Interviewer: One arginine on a target loop is met by both helices of this 67-residue minibinder. The target is UPF0235 protein AMJ59_06245, from Gammaproteobacteria bacterium SG8_31.

Target sequence: MTGGGPCRWRGEALVCELRVQPRGGRDQFSGRIGNRVKVRIGCAPVDGAANDALMRFLADSFGVTRAHIRLVAGHKGRNKTVEIISPRKIPAEIRDCVDN

Starting binder: NIIKKLFNISLNIYLFLQDIFDRIETKLYKEGSEESEKMFEIVSEIGDKILDKMGDINTFLKRKLDQ

Predicted starting complex, target first:
Amino acid sequence: MTGGGPCRWRGEALVCELRVQPRGGRDQFSGRIGNRVKVRIGCAPVDGAANDALMRFLADSFGVTRAHIRLVAGHKGRNKTVEIISPRKIPAEIRDCVDN
Amino acid sequence: NIIKKLFNISLNIYLFLQDIFDRIETKLYKEGSEESEKMFEIVSEIGDKILDKMGDINTFLKRKLDQ
Repeated sequence: MTGGGPCRWRGEALVCELRVQPRGGRDQFSGRIGNRVKVRIGCAPVDGAANDALMRFLADSFGVTRAHIRLVAGHKGRNKTVEIISPRKIPAEIRDCVDN
Repeated sequence: NIIKKLFNISLNIYLFLQDIFDRIETKLYKEGSEESEKMFEIVSEIGDKILDKMGDINTFLKRKLDQ
């Protein structure tokens, strides 16, 4: 187990602590706040829509299918913990958030 | 349609409040003092609760529109 940033490896999975902002506009990683990666998701702020949109964005960003992404915590609220199994790439925007 | 108008108002209130809390939280995070870290957690917790309620309202109104 390694310490450090908001995204940490656990075996083959990358476990990421996220702060999610449902907004109009495009999906994007938008920096850090606290010990979390801030993520803007282009969706209406209604229950369920942000989680679905987030999973699609993460799958595309890490080069995996949705089956490789699990919402571990934070099904409701802005703070979410996700597990990305065997990511094929790490988005350039968050490389400094991943433990070394 | 009155429900559609209420939904759009509720969405706009949510986005406005989210922006306000984001700005305050970001400022407190950047200050970095022990006092500002405590305040960040308090403001963040309040923001989470308020936005959770607004999200429930948005979901309720959306379901009324879709019925």

What surrounds that arginine?

Designer: It is target R78, in a basic patch with R19, K38 and K76. The target also offers nonpolar surface at I33, P45 and V46, and an acid at D47. Every structure and outcome here is computed, not measured. Each variant is built on and compared with the incumbent, the best design so far.

Interviewer: Is Y29→L with L51→A a gain, a loss or neutral for binding?

Designer: A predicted loss. Binder Y29, on helix 1, rests against target I33 and G34, while binder L51, on helix 2, lies against target R78. Both substitutions shrink a side chain and may cost packing, but the variant has no reliable modelled position, and neither can be blamed alone.

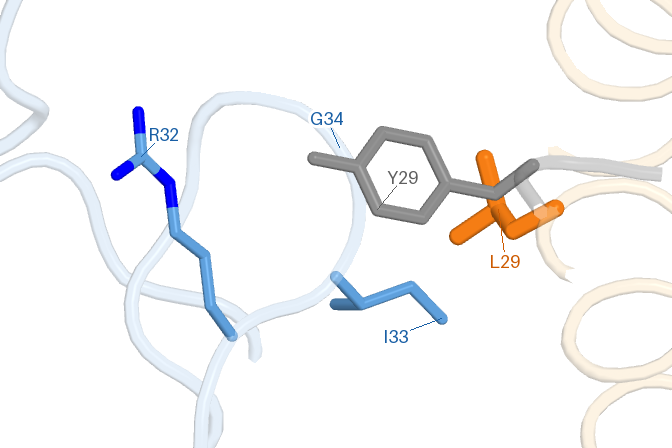
Binder Y29→L near target R32, I33 and G34, with the old side chain gray, the new one orange and target residues blue. In every panel, a dashed line is a polar contact in that particular model; only those that persist from model to model count as bonds in the text.

Interviewer: Is the variant with L11→P and F21→Y predicted to be the better binder?

Designer: No, predicted worse. On helix 1, L11 meets target P45, and F21 only grazes target R78. Proline lacks the backbone hydrogen that a helix uses for bonding, so it may distort this stretch. That is an inference, since the new contacts are uncertain and tyrosine could contribute.

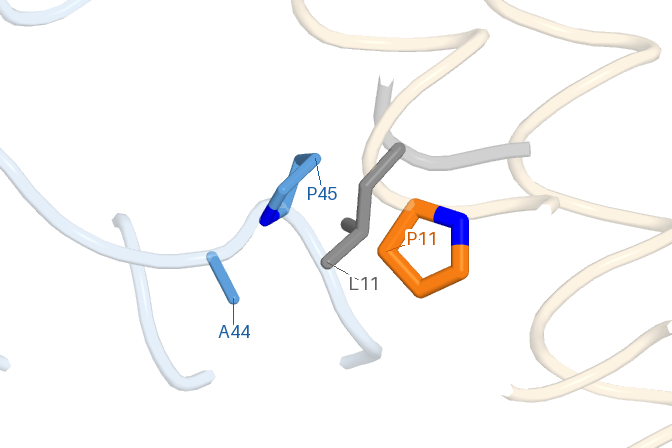
Binder L11→P beside target A44 and P45.

Interviewer: What about Y14→F for the binder? Worth it?

Designer: Probably not; binding is predicted to fall. Y14, on helix 1, leans on target P45. Phenylalanine keeps the ring and drops only the hydroxyl, yet the variant cannot be placed with confidence. A polar group may matter here, though the contacts do not show why.

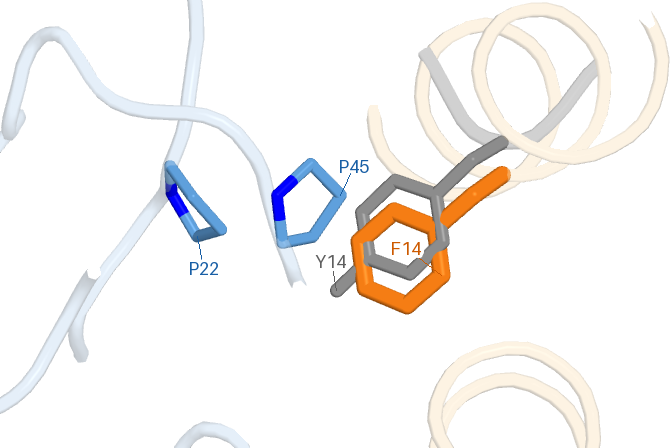
Binder Y14→F beside target P22 and P45.

Interviewer: If E25→L were adopted, would it be worth keeping?

Designer: No, predicted binding declines. Binder E25, on helix 1, forms salt bridges with target R19 and R78. No dependable arrangement emerges for the variant, but leucine cannot pair with either charge, which suggests that these arginines need an acidic partner.

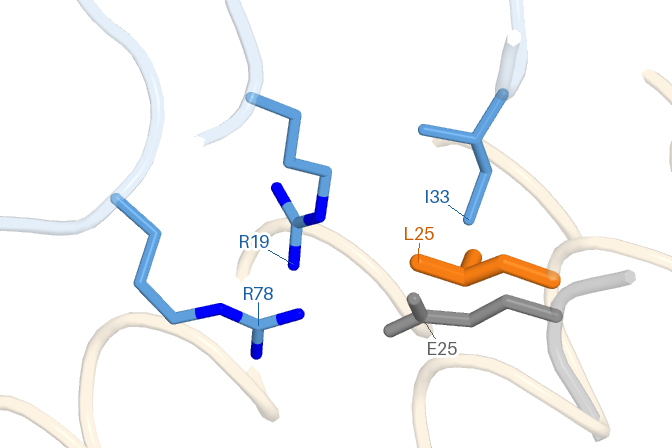
Binder E25→L with target R19, I33 and R78.

Interviewer: How would you label F7→L, L15→N and F40→Y together: gain, loss or neutral?

Designer: Loss, by prediction. Binder F7 and L15 on helix 1 touch target V46 and R23 respectively, and binder F40 on helix 2 covers target I33. Smaller or more polar replacements may weaken that packing, though their placement is unresolved and their effects cannot be separated.

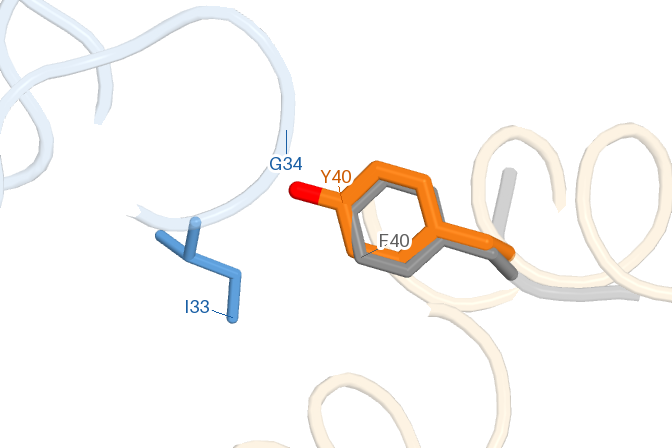
Binder F40→Y near target I33 and G34.

Interviewer: Do L15→Y, Q18→R and N58→R make a better binder?

Designer: No, a worse one is predicted. Binder L15 lies along target R23, binder Q18 touches target Q21 and hydrogen-bonds to the backbone of target P22, and binder N58 bonds to the backbone of target P45. The new geometry is uncertain, but extra bulk and positive charge plausibly suit this basic surface poorly.

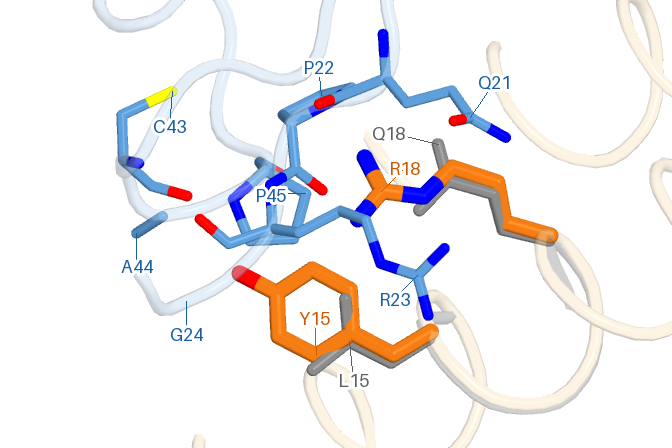
Binder Q18→R and L15→Y, laid onto the earlier design's pose, near target Q21, P22, R23 and P45.

Interviewer: I'm thinking about D48→N with T59→N. Worth it?

Designer: Probably, yes. A large gain in binding is predicted, and this becomes the incumbent. Both sit on helix 2. Binder N48 trades a salt bridge with target R78 for a hydrogen bond. Binder N59 keeps threonine's bond to the backbone of target D47, and also bonds to its side chain and nestles against it. Elsewhere, binder L15 gains contact with target P45, and binder D52 loses its salt bridge to target K76. The longer amide at 59 may suit the target's acid, but the credit belongs to the pair.

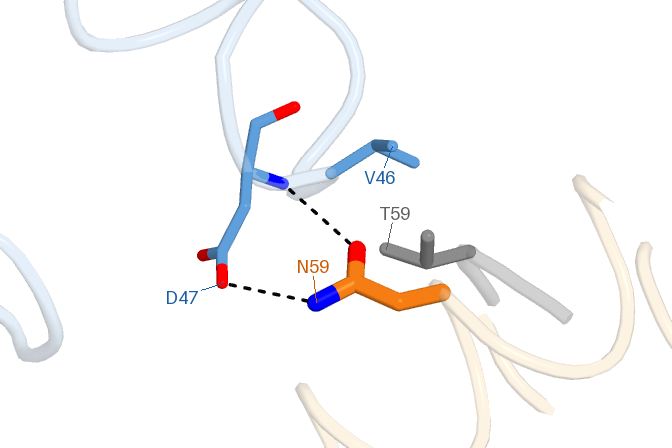
Binder T59→N beside target V46 and D47.

Interviewer: Would L11→V with G47→E be worth keeping?

Designer: No, computed binding declines sharply. Binder L11 contacts target P45, and binder G47, on helix 2, just brushes target R78. Valine favors helices less than leucine does, and glutamate may need room that glycine leaves free. Without a trustworthy model of the complex, both remain guesses.

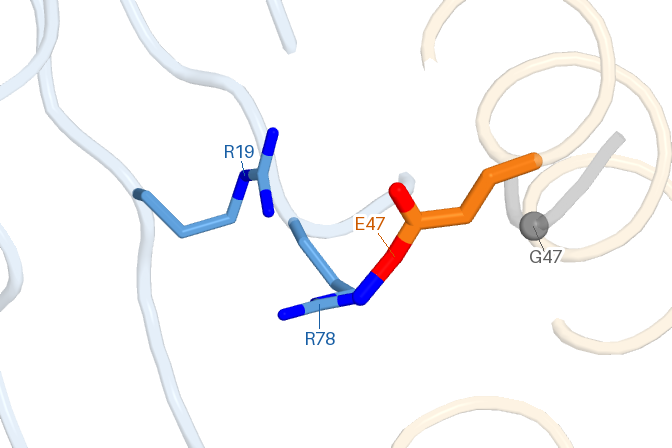
Binder G47→E near target R19 and R78.

Interviewer: Gain, loss or neutral for S44→Y with N58→H?

Designer: A large predicted loss. On helix 2, S44 hydrogen-bonds to target R19 and has a backbone hydrogen bond with target R78, while binder N58 bonds to the backbone of target P45. Rings may crowd these close polar contacts, although where they would settle is unclear.

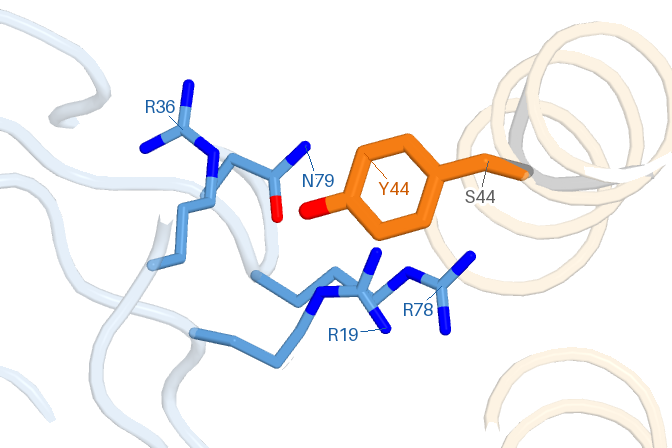
Binder S44→Y, laid onto the earlier design's pose, near target R19, R78 and N79.

Interviewer: Is the L11→F and D56→N variant expected to bind better?

Designer: No, far worse is predicted. Binder L11 sits against target P45, and binder D56, on helix 2, makes a salt bridge with target K76. The variant has no convincing placement. A bulkier ring, the missing charge or both could be responsible.

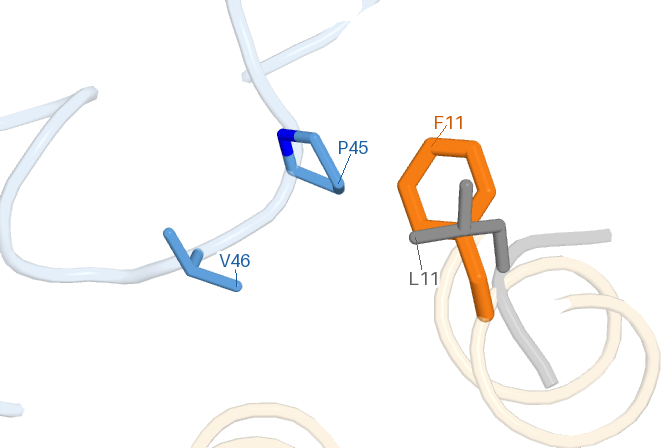
Binder L11→F beside target P45 and V46.

Interviewer: Is Q18→Y worth making?

Designer: Not for binding; little change is expected, so the incumbent stays. Binder Y18 hydrogen-bonds to the target backbone at V20 instead of P22, and spreads across target Q21, P22 and R78. However, hydrogen bonds disappear from binder D22, S44 and N58 to target Q21, R19 and P45 respectively. The gains and losses may cancel.

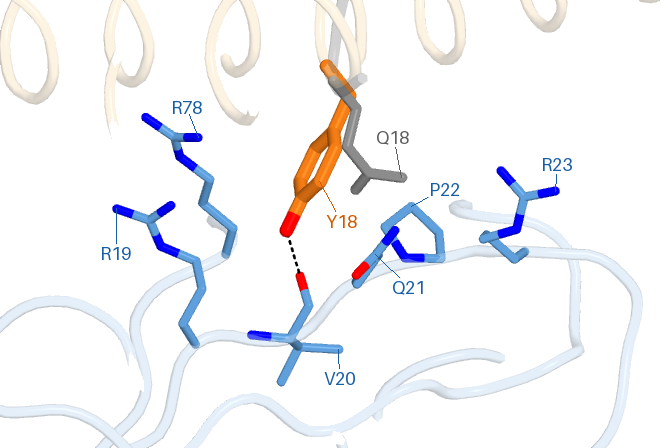
Binder Q18→Y among target V20, Q21, P22 and R78.

Interviewer: If L11→F and E25→V went in, would they be worth keeping?

Designer: No, predicted binding drops steeply. Valine cannot make binder E25's salt bridges to target R19 and R78, and phenylalanine enlarges the side chain facing target P45. The new contacts are unresolved. The result echoes earlier losses involving both positions, without isolating either.

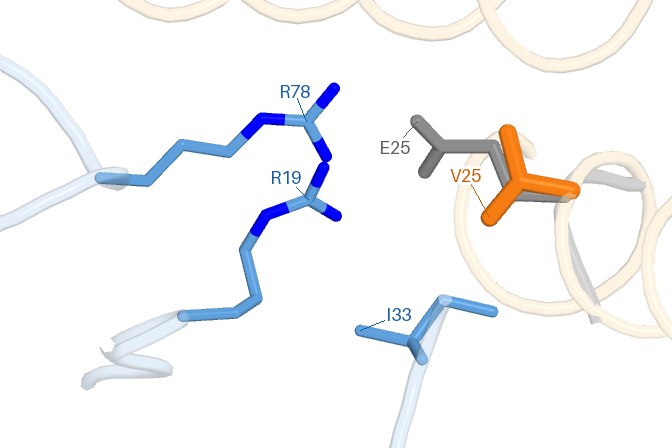
Binder E25→V, laid onto the earlier design's pose, with target R19, I33 and R78.

Interviewer: Which label fits N48→K: gain, loss or neutral?

Designer: A predicted loss. Binder N48 hydrogen-bonds to target R78, whereas lysine hardly reaches it. Binder S44 also loses its bond to target R19, and binder N59 its close fit against target D47. A positive charge facing arginine may push helix 2 out of position.

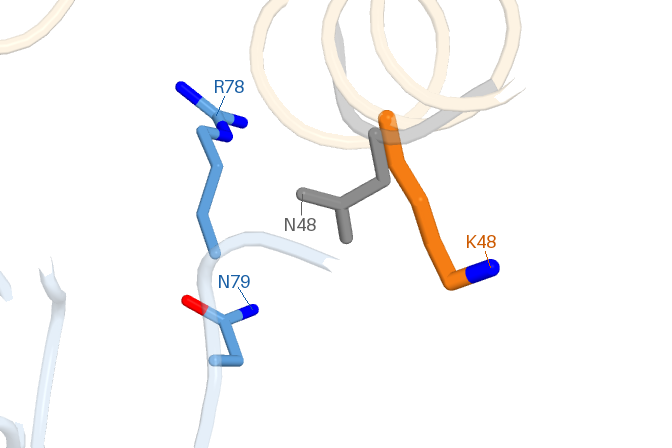
Binder N48→K near target R78 and N79.

Interviewer: Is the Y29→D variant predicted to be the better binder?

Designer: Yes, predicted better, and it becomes the incumbent. Tyrosine rests against target I33 and G34. Aspartate still touches I33 and now hydrogen-bonds to the backbone of G34. A short acceptor seems to suit that loop, and negative charge may complement the basic site. The earlier leucine offers neither feature.

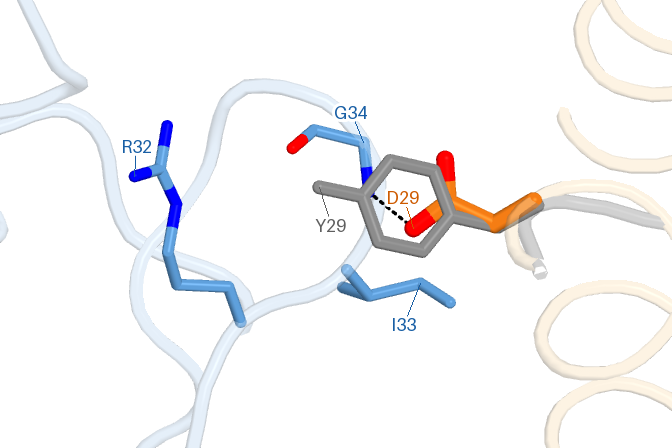
Binder Y29→D near target R32, I33 and G34.

Interviewer: Consider Y14→H, Q18→Y and K53→I together. Worth it?

Designer: Probably, yes. A gain is predicted, and all three enter the incumbent. Binder Y18 replaces glutamine's bond to target P22 with a backbone hydrogen bond to target Q21, and lies across target Q21, P22, P45 and R78. Binder H14 only skims target P45, though it remains polar, unlike the earlier phenylalanine. Position 53, on helix 2, has no steady target contact before or after.

Their neighbors adjust too. Binder L15 gains target P22, and binder D22 touches target Q21 instead of hydrogen-bonding to it. Binder L11 and E25 lose their packing against target P45 and I33 respectively, and binder D66 approaches the like charge of target D47. Since Q18→Y alone is neutral in the earlier design, the benefit may depend on its surroundings.

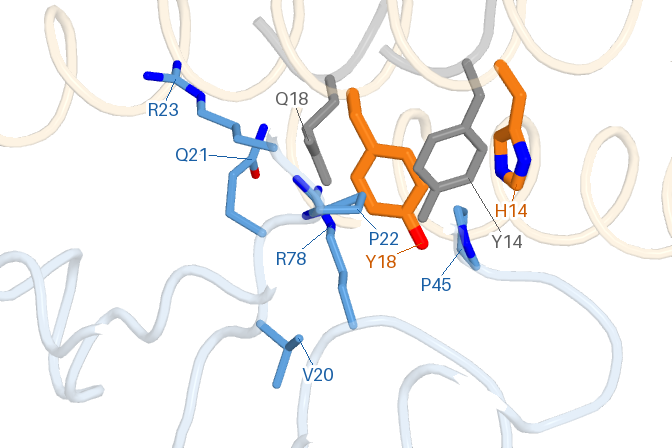
Binder Q18→Y and Y14→H with target Q21, P22, P45 and R78.

Interviewer: Would E34→K be worth keeping for binding?

Designer: Not especially; predicted binding barely changes, and it is not carried forward. Neither side chain at this helix 2 position steadily contacts the target. Binder L15 gains contact with target R23 while binder D19 loses its salt bridge to it, perhaps an even trade.

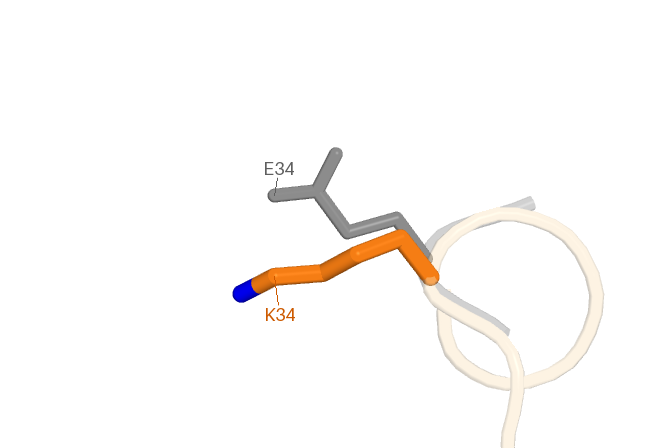
Binder E34→K, with no target residue close enough to be drawn.

Interviewer: And R63→K: gain, loss or neutral?

Designer: Neutral in the prediction, so the incumbent stands. Binder R63, on helix 2, has only glancing contact with target D47, and lysine has no steady contact at all. The charge is preserved, and there seems to be little to lose.

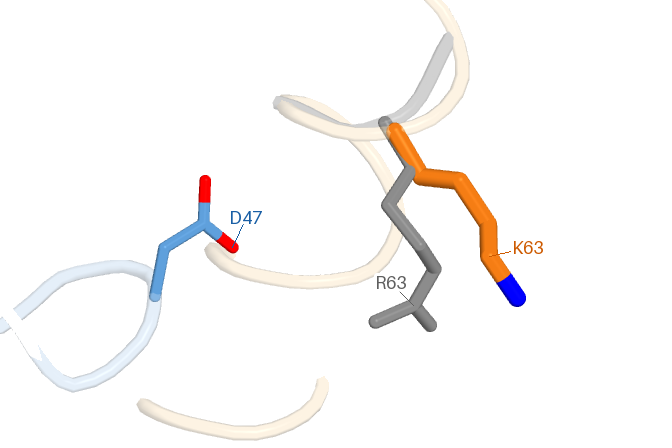
Binder R63→K near target D47.

Interviewer: Does Y18→I give the better binder?

Designer: No, predicted worse. Of tyrosine's contacts with target Q21, P22, P45 and R78, isoleucine keeps only P22. Binder L11 regains target P45, but binder L15 loses target P22. A short, branched side chain apparently cannot span the surface that the ring covers.

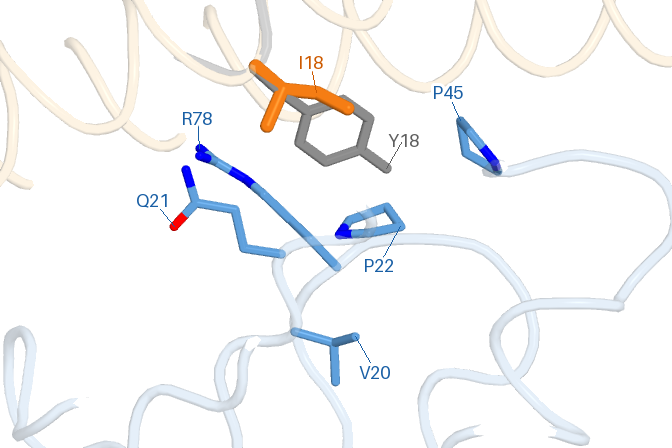
Binder Y18→I among target Q21, P22, P45 and R78.

Interviewer: How about D22→T? Worth it?

Designer: Probably not; binding is predicted to fall a long way. Binder D22, on helix 1, touches target Q21 and forms a salt bridge with target K38. Threonine hydrogen-bonds to Q21 but gives up the bridge, and binder Y18 loses its hold on Q21. New contacts from binder L11 to target A44 and P45 do not compensate, suggesting that the charge pair helps seat the helix.

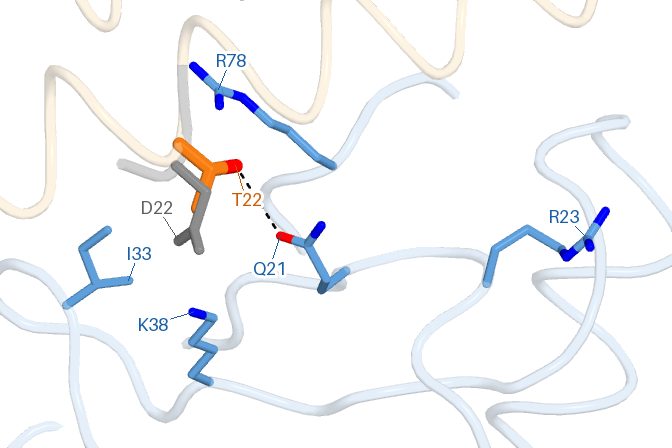
Binder D22→T near target Q21, R23 and K38.

Interviewer: Which design comes out best overall?

Designer: The one carrying Y14→H, Q18→Y, Y29→D, D48→N, K53→I and T59→N. It is predicted to bind far better than the start, with a confidently modelled interface.

Its sequence: NIIKKLFNISLNIHLFLYDIFDRIETKLDKEGSEESEKMFEIVSEIGNKILDIMGDINNFLKRKLDQ

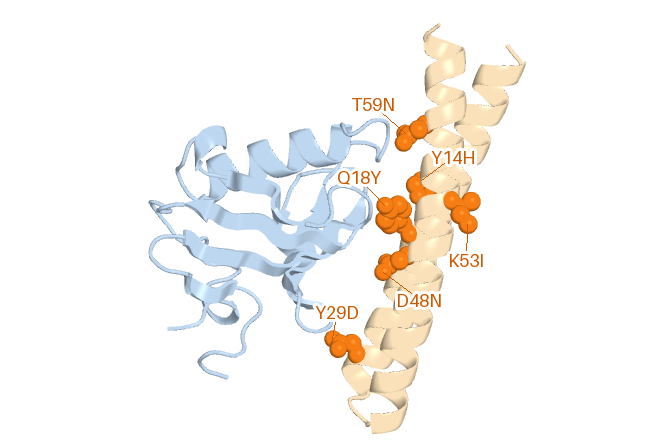
The whole final complex, with the target pale blue, the binder pale orange and side chains that differ from the start as orange spheres.

Interviewer: So what does this target want from a binder?

Designer: The predictions favor acids facing its basic residues, most clearly binder D22 at target K38 and binder E25 at target R19 and R78. Binder D56 pairs with target K76, though its contribution is not isolated. They also favor compact hydrogen-bonding side chains: binder D29 at the backbone of target G34 and, as a pair, binder N48 and N59 at target R78 and D47.

For packing, they favor tyrosine over isoleucine at binder position 18, spanning target Q21, P22, P45 and R78, in a design that also carries H14 and I53. Binder F7, L15, F40 and L51 supply nonpolar contact and S44 adds hydrogen bonds, although support for these comes only from combined substitutions.

The predictions argue against removing the acids at binder positions 22 and 25, and against lysine at 48 or phenylalanine at 14. More tentatively, they discourage replacing binder L11 or adding bulk at its positions 44, 47 and 58.